Engineer: The target is a DUF2147 domain-containing protein from Bacteroidota, possibly just one domain of it, and the binder is a nanobody.

Target: MKTRKRLWMRLCLSALLLIAGSFYVHAQDLAGIWLTKDGISKIEIYKAKDGLYYGKLIWTKDQSADAKKFHGELILTGLNKESDKEYQGKAHDPEQDKTYSCTIKVKDINHLDLRGYIGISIIGRTERWIRVSR

Starting nanobody: QVQLVETGGGSVQAGDSLTLSCAASERIPDDDDIGWYRQVPGKEREPVAALQLSDGSTNYADSVEGRFTISRDNAKNTMYLRMSSLKPEDTAVYYCAATGPGRFGFPYAYWGQGTQVTVSS

Co-folded model of the target and the binder:
């Protein structure tokens, strides 16, 4: 798989940007409120007592009563730190009741890439999420 | 929702070539991956080939490396699996798959109905 070189280059770019502006804020902490790609939803990520990170759906762009039924649902589970900027865990789609393996790569203080893998599969989908609050 | 339909399966002899097609009801965005899987009765569905649309990189199962090629035609919303030097061990139902966003922006998989490939010795 040829993705390792591209990921390494992106990590180097992110480190340079962090040096320029974020002395009092540690980009290491995954916790906070994150806006998913295209502004479709917001996920609150928190560190639990077990030392793992979890994420719940707190807001959706779709404000219908049907969509609001899923607010508070646990979307990210068991995110374990694998390296300085990388986490591995599960992503759950509460509407389809499907769970996927996922990897999170923190790109900088305000950006992460979430990649969901389908089962034990070589295909997946990567999304960029944007921090909107601590 | 993306709908996927496989065609091109059939019976062939060992050493033959066969090309499978997968028509998608709409364009698959570059954020997503496409792939082919196969299943022998009584076994789990296994990956065969993947194409990452963002940069064109491919990945193949060891058993088909050098014999199978995955490709896409954007103008036709169609992906292909060109299978050459077929072996009896390649006999399976072949499924195309694509990823996409779920309703709230989470990963989701779309699957075709499958097409049978039978390779006689």
């Amino acid at each position: 798989m040829k993705t390792r070189k591209r990921l390494w280059m992106r990590l180097c770019l992110s480190a340079l940007l962090l040096i320029a502006g974020s002395f009092y804020v540690h980009a290491q902490d995954l916790a906070g409120i994150w806006l998913t790609k295209d502004g479709i939803s917001k996920i609150e990520i928190y560190k639990a007592k077990d030392g793992l990170y979890y994420g719940k759906l707190i807001w959706t762009k779709d404000q219908s009563a049907d969509a609001k039924k899923f607010h508070g649902e646990l979307i990210l589970t068991g995110l374990n730190k694998e390296s300085d900027k990388e986490y591995q865990g599960k992503a759950h789609d509460p509407e389809q009741d499907k769970t996927y393996s996922c990897t999170i790569k923190v790109k900088d203080i305000n950006h992460l890439d979430l990649r969901g893998y389908i089962g034990i599969s070589i295909i997946g989908r990567t999304e960029r999420w944007i921090r909107v609050s601590r | 929702q993306v709908q996927l339909v496989e065609t091109g399966g059939g019976s062939v002899q060992a050493g033959d070539s066969l090309t499978l097609s997968c028509a998608a009801s709409e364009r698959i965005p570059d954020d997503d991956d496409i792939g082919w899987y196969r299943q022998v009765p009584g076994k789990e569905r296994e990956p065969v080939a993947a194409l990452q649309l963002s940069d064109g990189s491919t990945n193949y199962a060891d058993s088909v490396e050098g014999r199978f090629t995955i490709s896409r035609d954007n103008a036709k919303n169609t992906m292909y699996l060109r299978m050459s030097s077929l072996k009896p061990e390649d006999t399976a139902v072949y499924y195309c798959a694509a990823t996409g966003p779920g309703r709230f922006g989470f990963p989701y998989a779309y699957w075709g109905q499958g097409t049978q490939v039978t390779v006689s010795s």

Where is the site?

Analyst: Numbering sequentially along each chain, without an antibody scheme, it spans the target's strands and loops from Arg115 to Glu127, Lys37, a stretch around Asp93, and a hydrophobic patch including Leu57, Phe70 and Ile75. Every structure and binding verdict here is computed, not measured.

Engineer: The first step is I34W/T99S/R103Y. Binder Ile34 grazes target Ile123, Thr99 packs against Ile123 and Gly124, and Arg103 forms salt bridges with Asp62, Asp66 and Glu95. What does this do to binding?

Analyst: It impairs predicted binding, leaving no reliable pose. Losing the salt bridges may matter, but the three mutations can't be separated. The starting design remains the parent, the best so far.

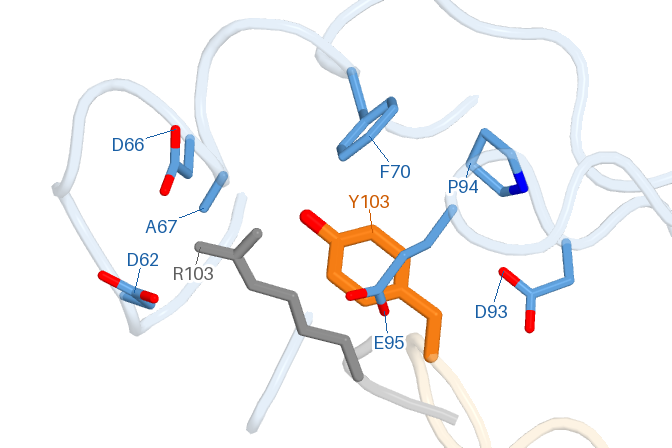
R103Y near target Asp62, Asp66 and Glu95, with the old side chain gray, the new one orange and target residues blue. Only one of the repeated predictions is pictured each time, with dashes for its possible hydrogen bonds; only those that persist from model to model count as bonds in the text.

Engineer: In G102R/Y108K, binder Gly102 brushes target Asp93, and Tyr108 hydrogen-bonds to Gln96. How does the variant fare?

Analyst: It fares better in the predictions and becomes the parent. Arg102 takes over contact with target Gln96, while Lys108 only grazes Ile118. Binder Gly105 gains a backbone hydrogen bond to target Arg125, though Phe104 loses one to Ser41. Added positive charge may suit the nearby acidic loop.

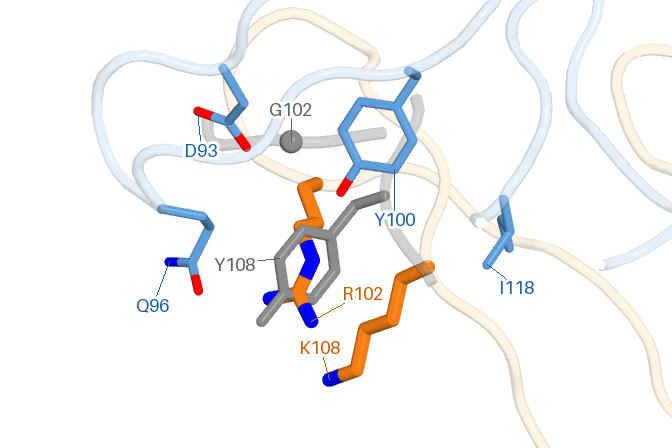
G102R/Y108K with target Asp93, Gln96, Tyr100 and Ile118.

Engineer: Should I prioritize Q52A/S54L/G105H? Binder Gln52 rests on target Arg115, Ser54 on Thr126, and Gly105 has that bond to Arg125.

Analyst: No, predicted binding falls sharply, and the placement is uncertain. Histidine may not fit where glycine approaches the target, though either other mutation could contribute.

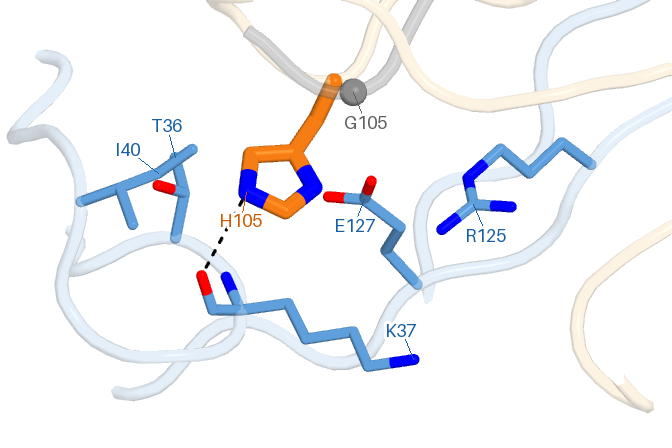
G105H near target Lys37, Arg125 and Glu127.

Engineer: Binder Asp31 forms salt bridges with target Lys37 and Arg125, bonds backbone to backbone with Thr126, and lies near Glu127. Does D31K compromise recognition?

Analyst: Yes, severely in the model, which finds no dependable pose. Lysine beside two positive target residues probably turns attraction into repulsion.

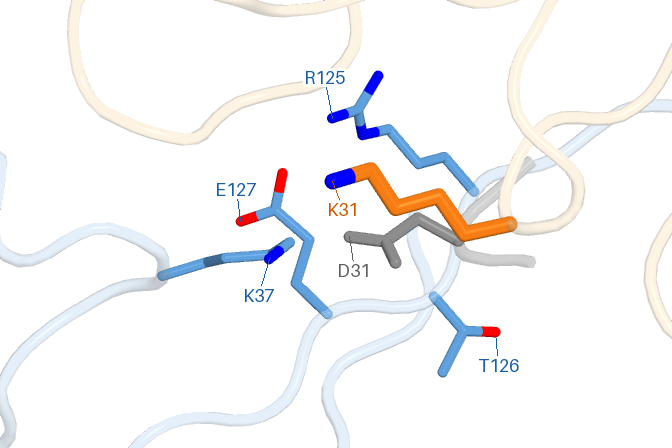
D31K with target Lys37, Arg125, Thr126 and Glu127.

Engineer: Binder Asn59 makes only glancing contact with target Ile122. Would you expect N59P to destabilise the complex?

Analyst: No, stability likely stays about the same, so the parent stands. Pro59 packs against Ile122, and binder Gln52 bonds to that residue's backbone, but Pro107 loses contact with target Arg125. These changes may cancel.

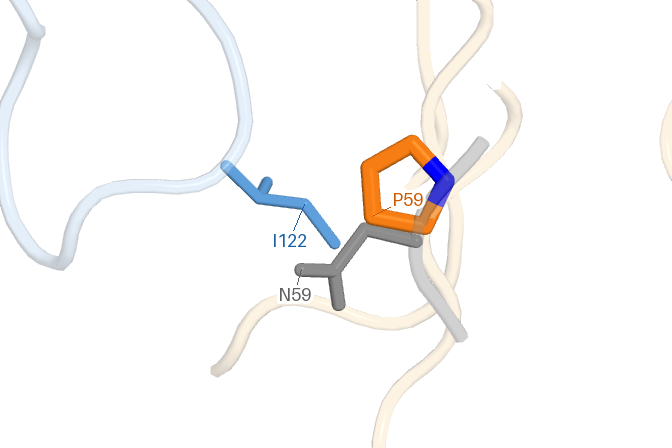
N59P beside target Ile122.

Engineer: With T99D/G105F/A109F, binder Thr99 starts out bonded to the backbone of target Gly124, Gly105 to Arg125, and Ala109 skims Ile118. Is the effect on affinity positive, negative or null?

Analyst: Strongly negative, as predicted, with no clear binding mode. Charge beside target Ile123 and crowding by two new rings are both plausible causes.

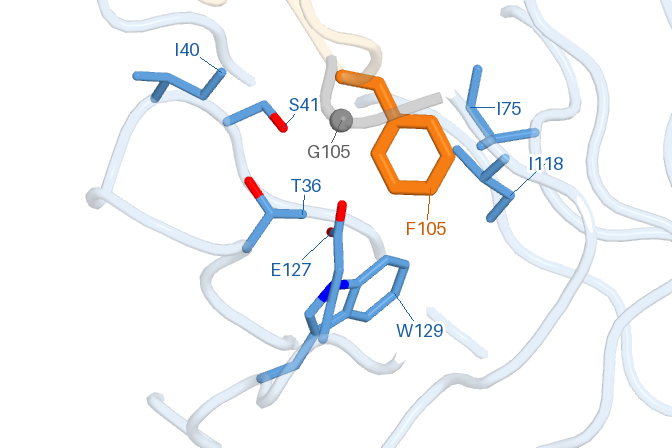
G105F near target Ile40, Ser41, Ile75 and Trp129.

Engineer: Binder Gln52 lies against target Arg115. Explain what Q52R does to binding.

Analyst: It weakens modelled binding. Arg52 still touches Arg115, but the like charges probably repel, and binder Gly105 loses its bond to target Arg125.

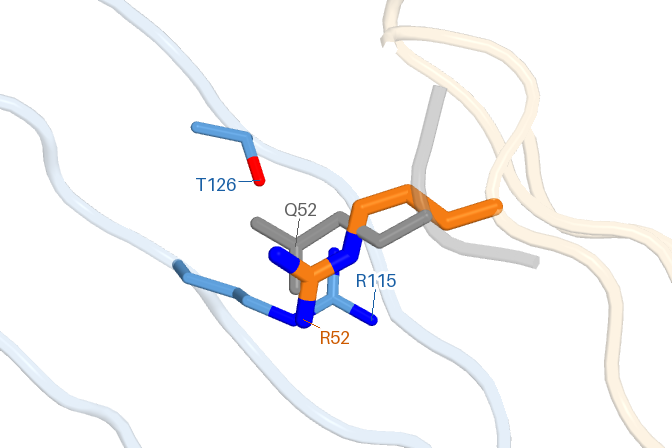
Q52R with target Arg115 and Thr126.

Engineer: Next is D33I/S54N/F106I. Binder Asp33 pairs with target Arg115 and bonds to Gly124, Ser54 touches Thr126, and Phe106 nestles among Ile75, Ala91, His92, Asp93 and Tyr100. How does it compare with the parent?

Analyst: Far worse, by prediction, and the pose shifts. Ile33 merely grazes target Gly124, Asn54 has no lasting contact, and Ile106 reaches only Ile75 and Trp129. Losing both a charged anchor and a pocket-filling ring probably explains it.

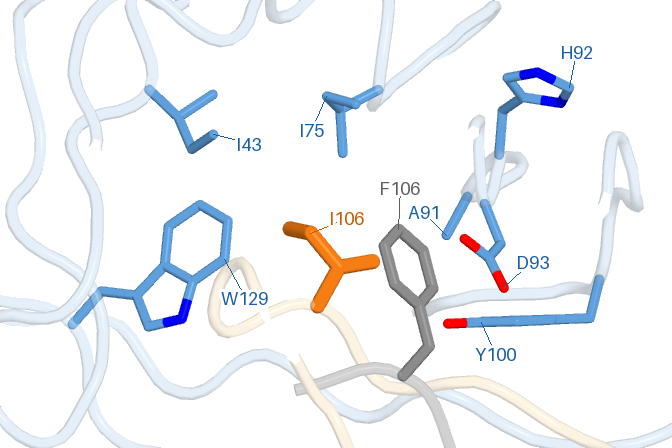
F106I among target Ile75, Ala91, His92, Tyr100 and Trp129.

Engineer: Binder Thr99 packs against target Ile123 and Gly124, hydrogen-bonding to the latter's backbone. Is T99H worth prioritizing?

Analyst: No, computed binding drops steeply and no convincing pose remains. The spot seems to need threonine's compact shape and hydroxyl, which a ring can't reproduce.

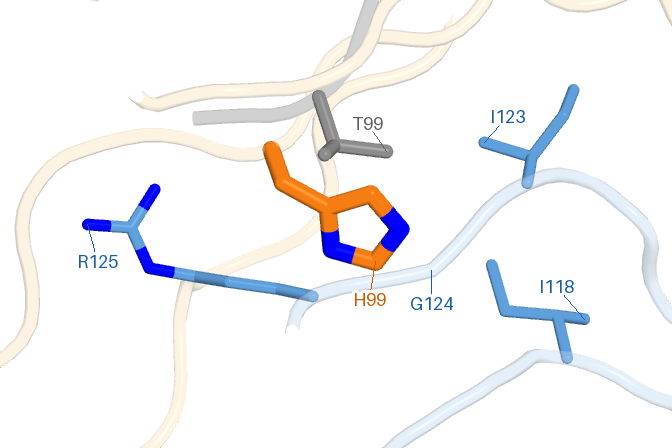
T99H near target Ile118, Ile123, Gly124 and Arg125.

Engineer: Binder Pro101 leans on target Arg125. Does P101A compromise recognition?

Analyst: No, predicted recognition improves, making this the parent. Ala101 touches the same residue, so the contacts don't explain the gain. Removing proline's constraint might let CDR3 settle.

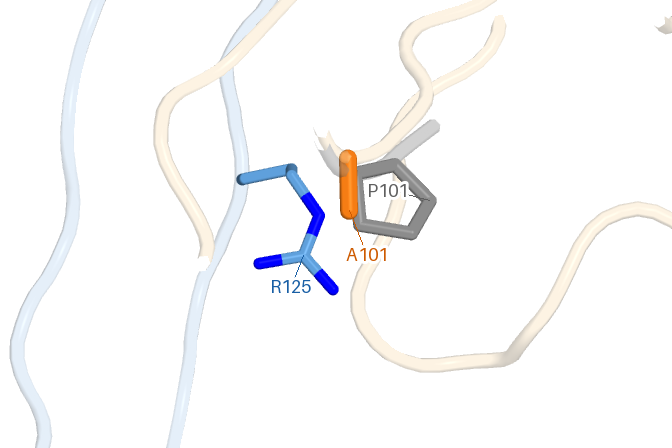
P101A beside target Arg125.

Engineer: Binder Asp33 holds target Arg115 and Gly124, and Phe106 fills the pocket between Ile75 and Tyr100. Would D33E/F106Y destabilise the complex?

Analyst: Yes, it is likely much less stable, and the model can't place it reliably. Both mutations look conservative, but an extra methylene or hydroxyl could spoil a close fit.

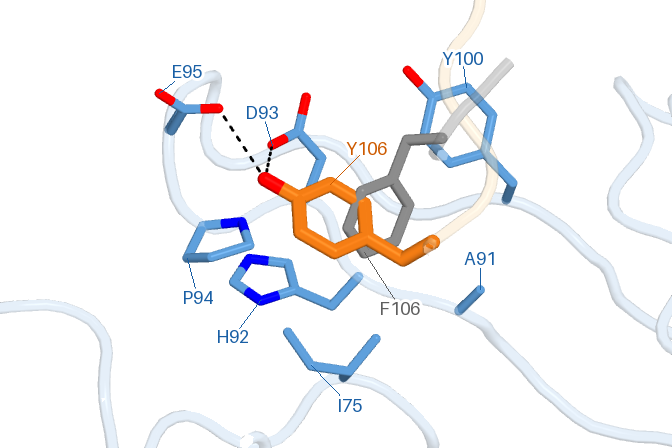
F106Y among target Ile75, Ala91, His92, Pro94 and Tyr100.

Engineer: In G35S/A98L/T99Y, binder Gly35 and Ala98 brush target Ile123, while Thr99 contacts Ile118, Ile123 and Gly124. Which way does affinity go?

Analyst: Sharply down in the prediction, with a shifted pose. Ser35 still brushes Ile123, Leu98 makes no stable contact, and Tyr99 moves to target Tyr100 and Arg125, giving up the Gly124 bond. Bulk at binder position 99 may again be the problem.

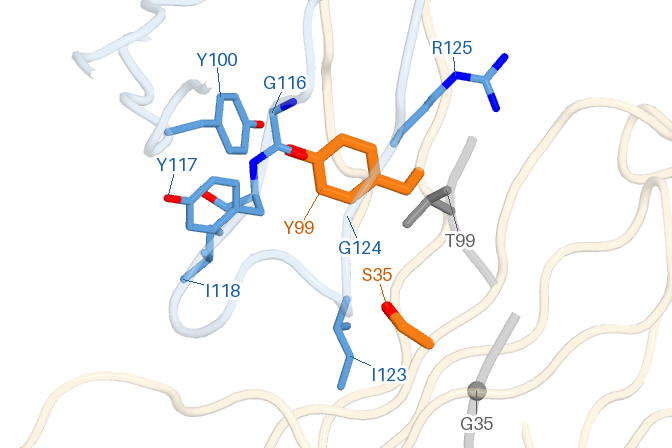
G35S/T99Y near target Tyr100, Ile123, Gly124 and Arg125.

Engineer: Binder Asp31 pairs with target Lys37 and Arg125, and Asp32 also pairs with Arg125. What does D31F/D32N do?

Analyst: It greatly impairs predicted binding, and the pose becomes uncertain. Removing both acids probably leaves this basic patch without partners.

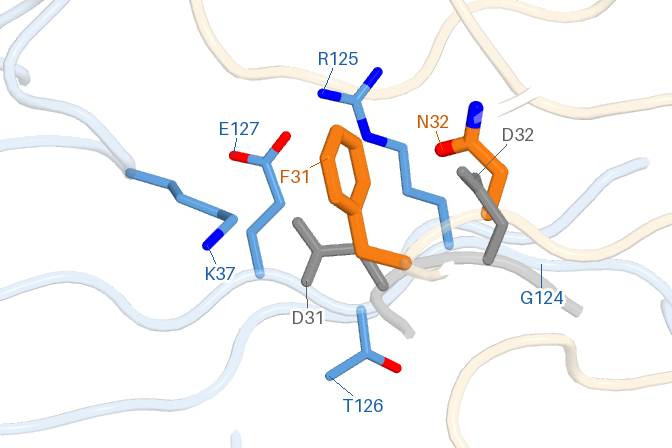
D31F/D32N with target Lys37, Arg125, Thr126 and Glu127.

Engineer: How does A97G/G105A/F106Y fare? Binder Ala97 skims target Ile123, Gly105 bonds to Arg125, and Phe106 occupies its pocket beside Ile75.

Analyst: Far worse in the model, without a trustworthy pose. This echoes the earlier losses involving Gly105 and F106Y, though neither is tested alone.

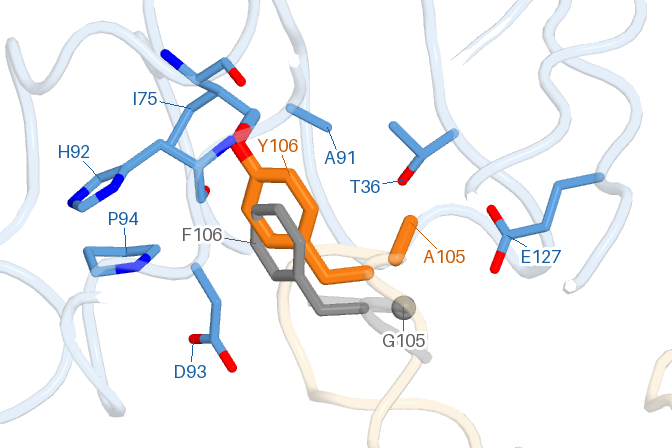
G105A/F106Y near target Ile75, Ala91, His92 and Glu127.

Engineer: Should I prioritize D31E/S54G/A109Q? Binder Asp31 engages target Lys37, Arg125 and Thr126, while Ser54 now only grazes Thr126 and Ala109 grazes Ile118.

Analyst: Yes, predicted binding rises, and this becomes the parent. Glu31 keeps the Thr126 backbone bond and packs against target Lys37, Arg125 and Glu127, though without the salt bridges. Gly54 makes no steady contact, and Gln109 reaches Ile118 and Ile123. Broader packing may help, but no single mutation can take the credit.

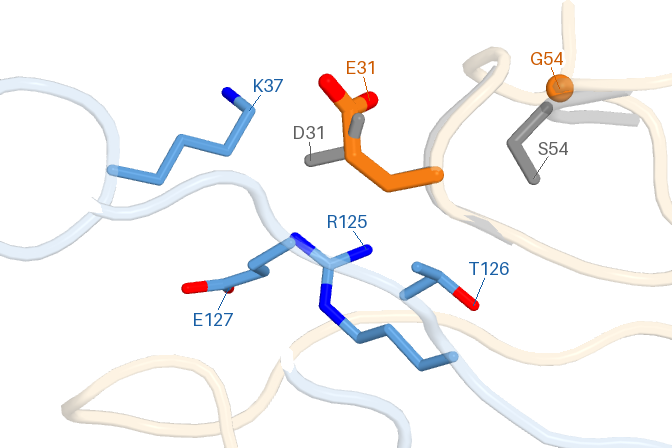
D31E/S54G with target Lys37, Arg125, Thr126 and Glu127.

Engineer: Binder Arg103 forms salt bridges with target Asp66 and Glu95, and Gln109 lies on Ile118 and Ile123. Does R103Y/Q109F compromise recognition?

Analyst: Yes, heavily, in a prediction that yields no credible pose. Tyrosine can't pair with those acids as arginine does, and phenylalanine may crowd the isoleucines. Either could be responsible.

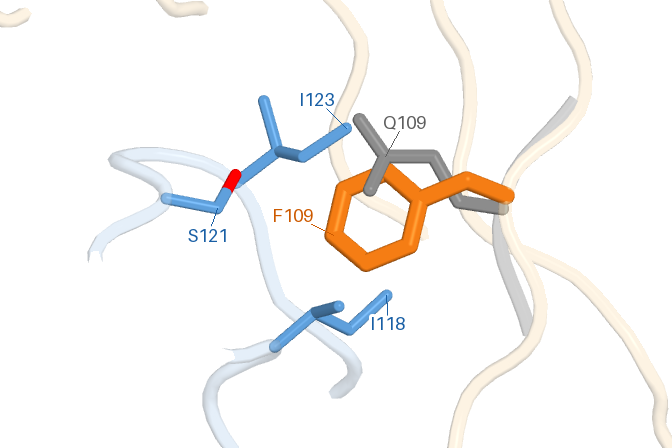
Q109F laid onto the parent's pose, with target Ile118, Ser121 and Ile123.

Engineer: Binder Phe104 packs against target Leu57, Thr60 and Phe70. Would you expect F104Q to destabilise the complex?

Analyst: Yes, it is likely greatly destabilised. Gln104 only brushes target Ser41, while binder Arg103 loses its bridge to Asp66 and Gly105 its bond to Arg125. The ring apparently anchors the loop in a hydrophobic patch that a polar amide suits poorly.

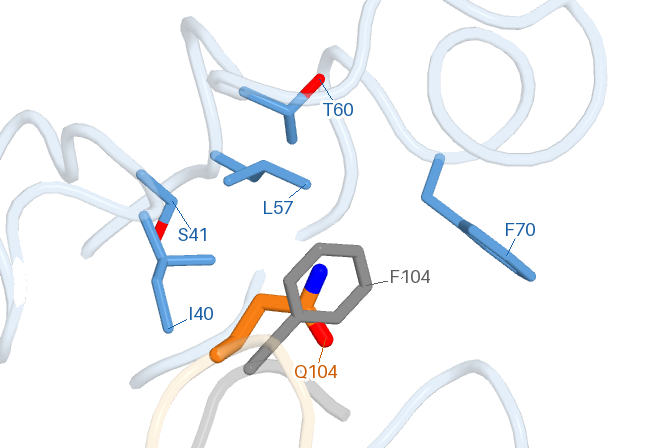
F104Q near target Ser41, Leu57, Thr60 and Phe70.

Engineer: Which design comes out best overall?

Analyst: The one carrying D31E/S54G/P101A/G102R/Y108K/A109Q. It has a confidently modelled interface and is predicted to bind far better than the start.

Final nanobody: QVQLVETGGGSVQAGDSLTLSCAASERIPDEDDIGWYRQVPGKEREPVAALQLGDGSTNYADSVEGRFTISRDNAKNTMYLRMSSLKPEDTAVYYCAATGARRFGFPKQYWGQGTQVTVSS

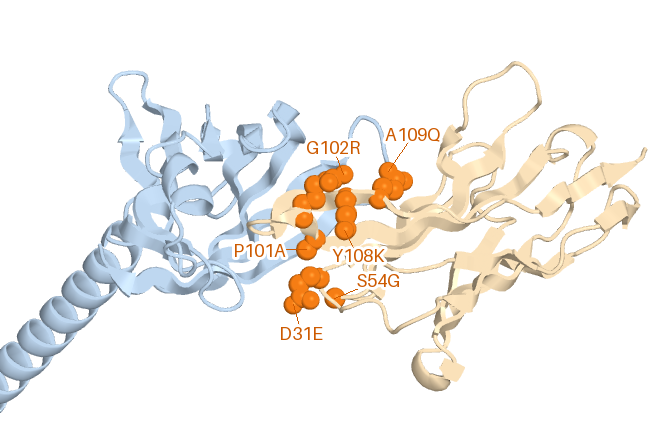
The whole final complex, with the target pale blue, the binder pale orange and side chains that differ from the start as orange spheres.

Engineer: So what does this target want from a binder?

Analyst: The predictions favor an acidic CDR1, at positions 31 to 33, facing target Lys37, Arg125 and Arg115. In CDR3 they favor compact Thr99 against target Gly124, Arg103 beside Asp66 and Glu95, and phenylalanines at 104 and 106 in the hydrophobic patches, with glycine between them. Alanine is preferred to proline at 101, and Arg102, Lys108 and Gln109 belong to favorable combinations.

The clearest things to avoid are positive charge at binder positions 31 and 52, a bulky ring at 99, and a polar replacement for Phe104. Changes to Asp33, Arg103, Gly105 and Phe106 also look risky, though that evidence comes only from combined mutations.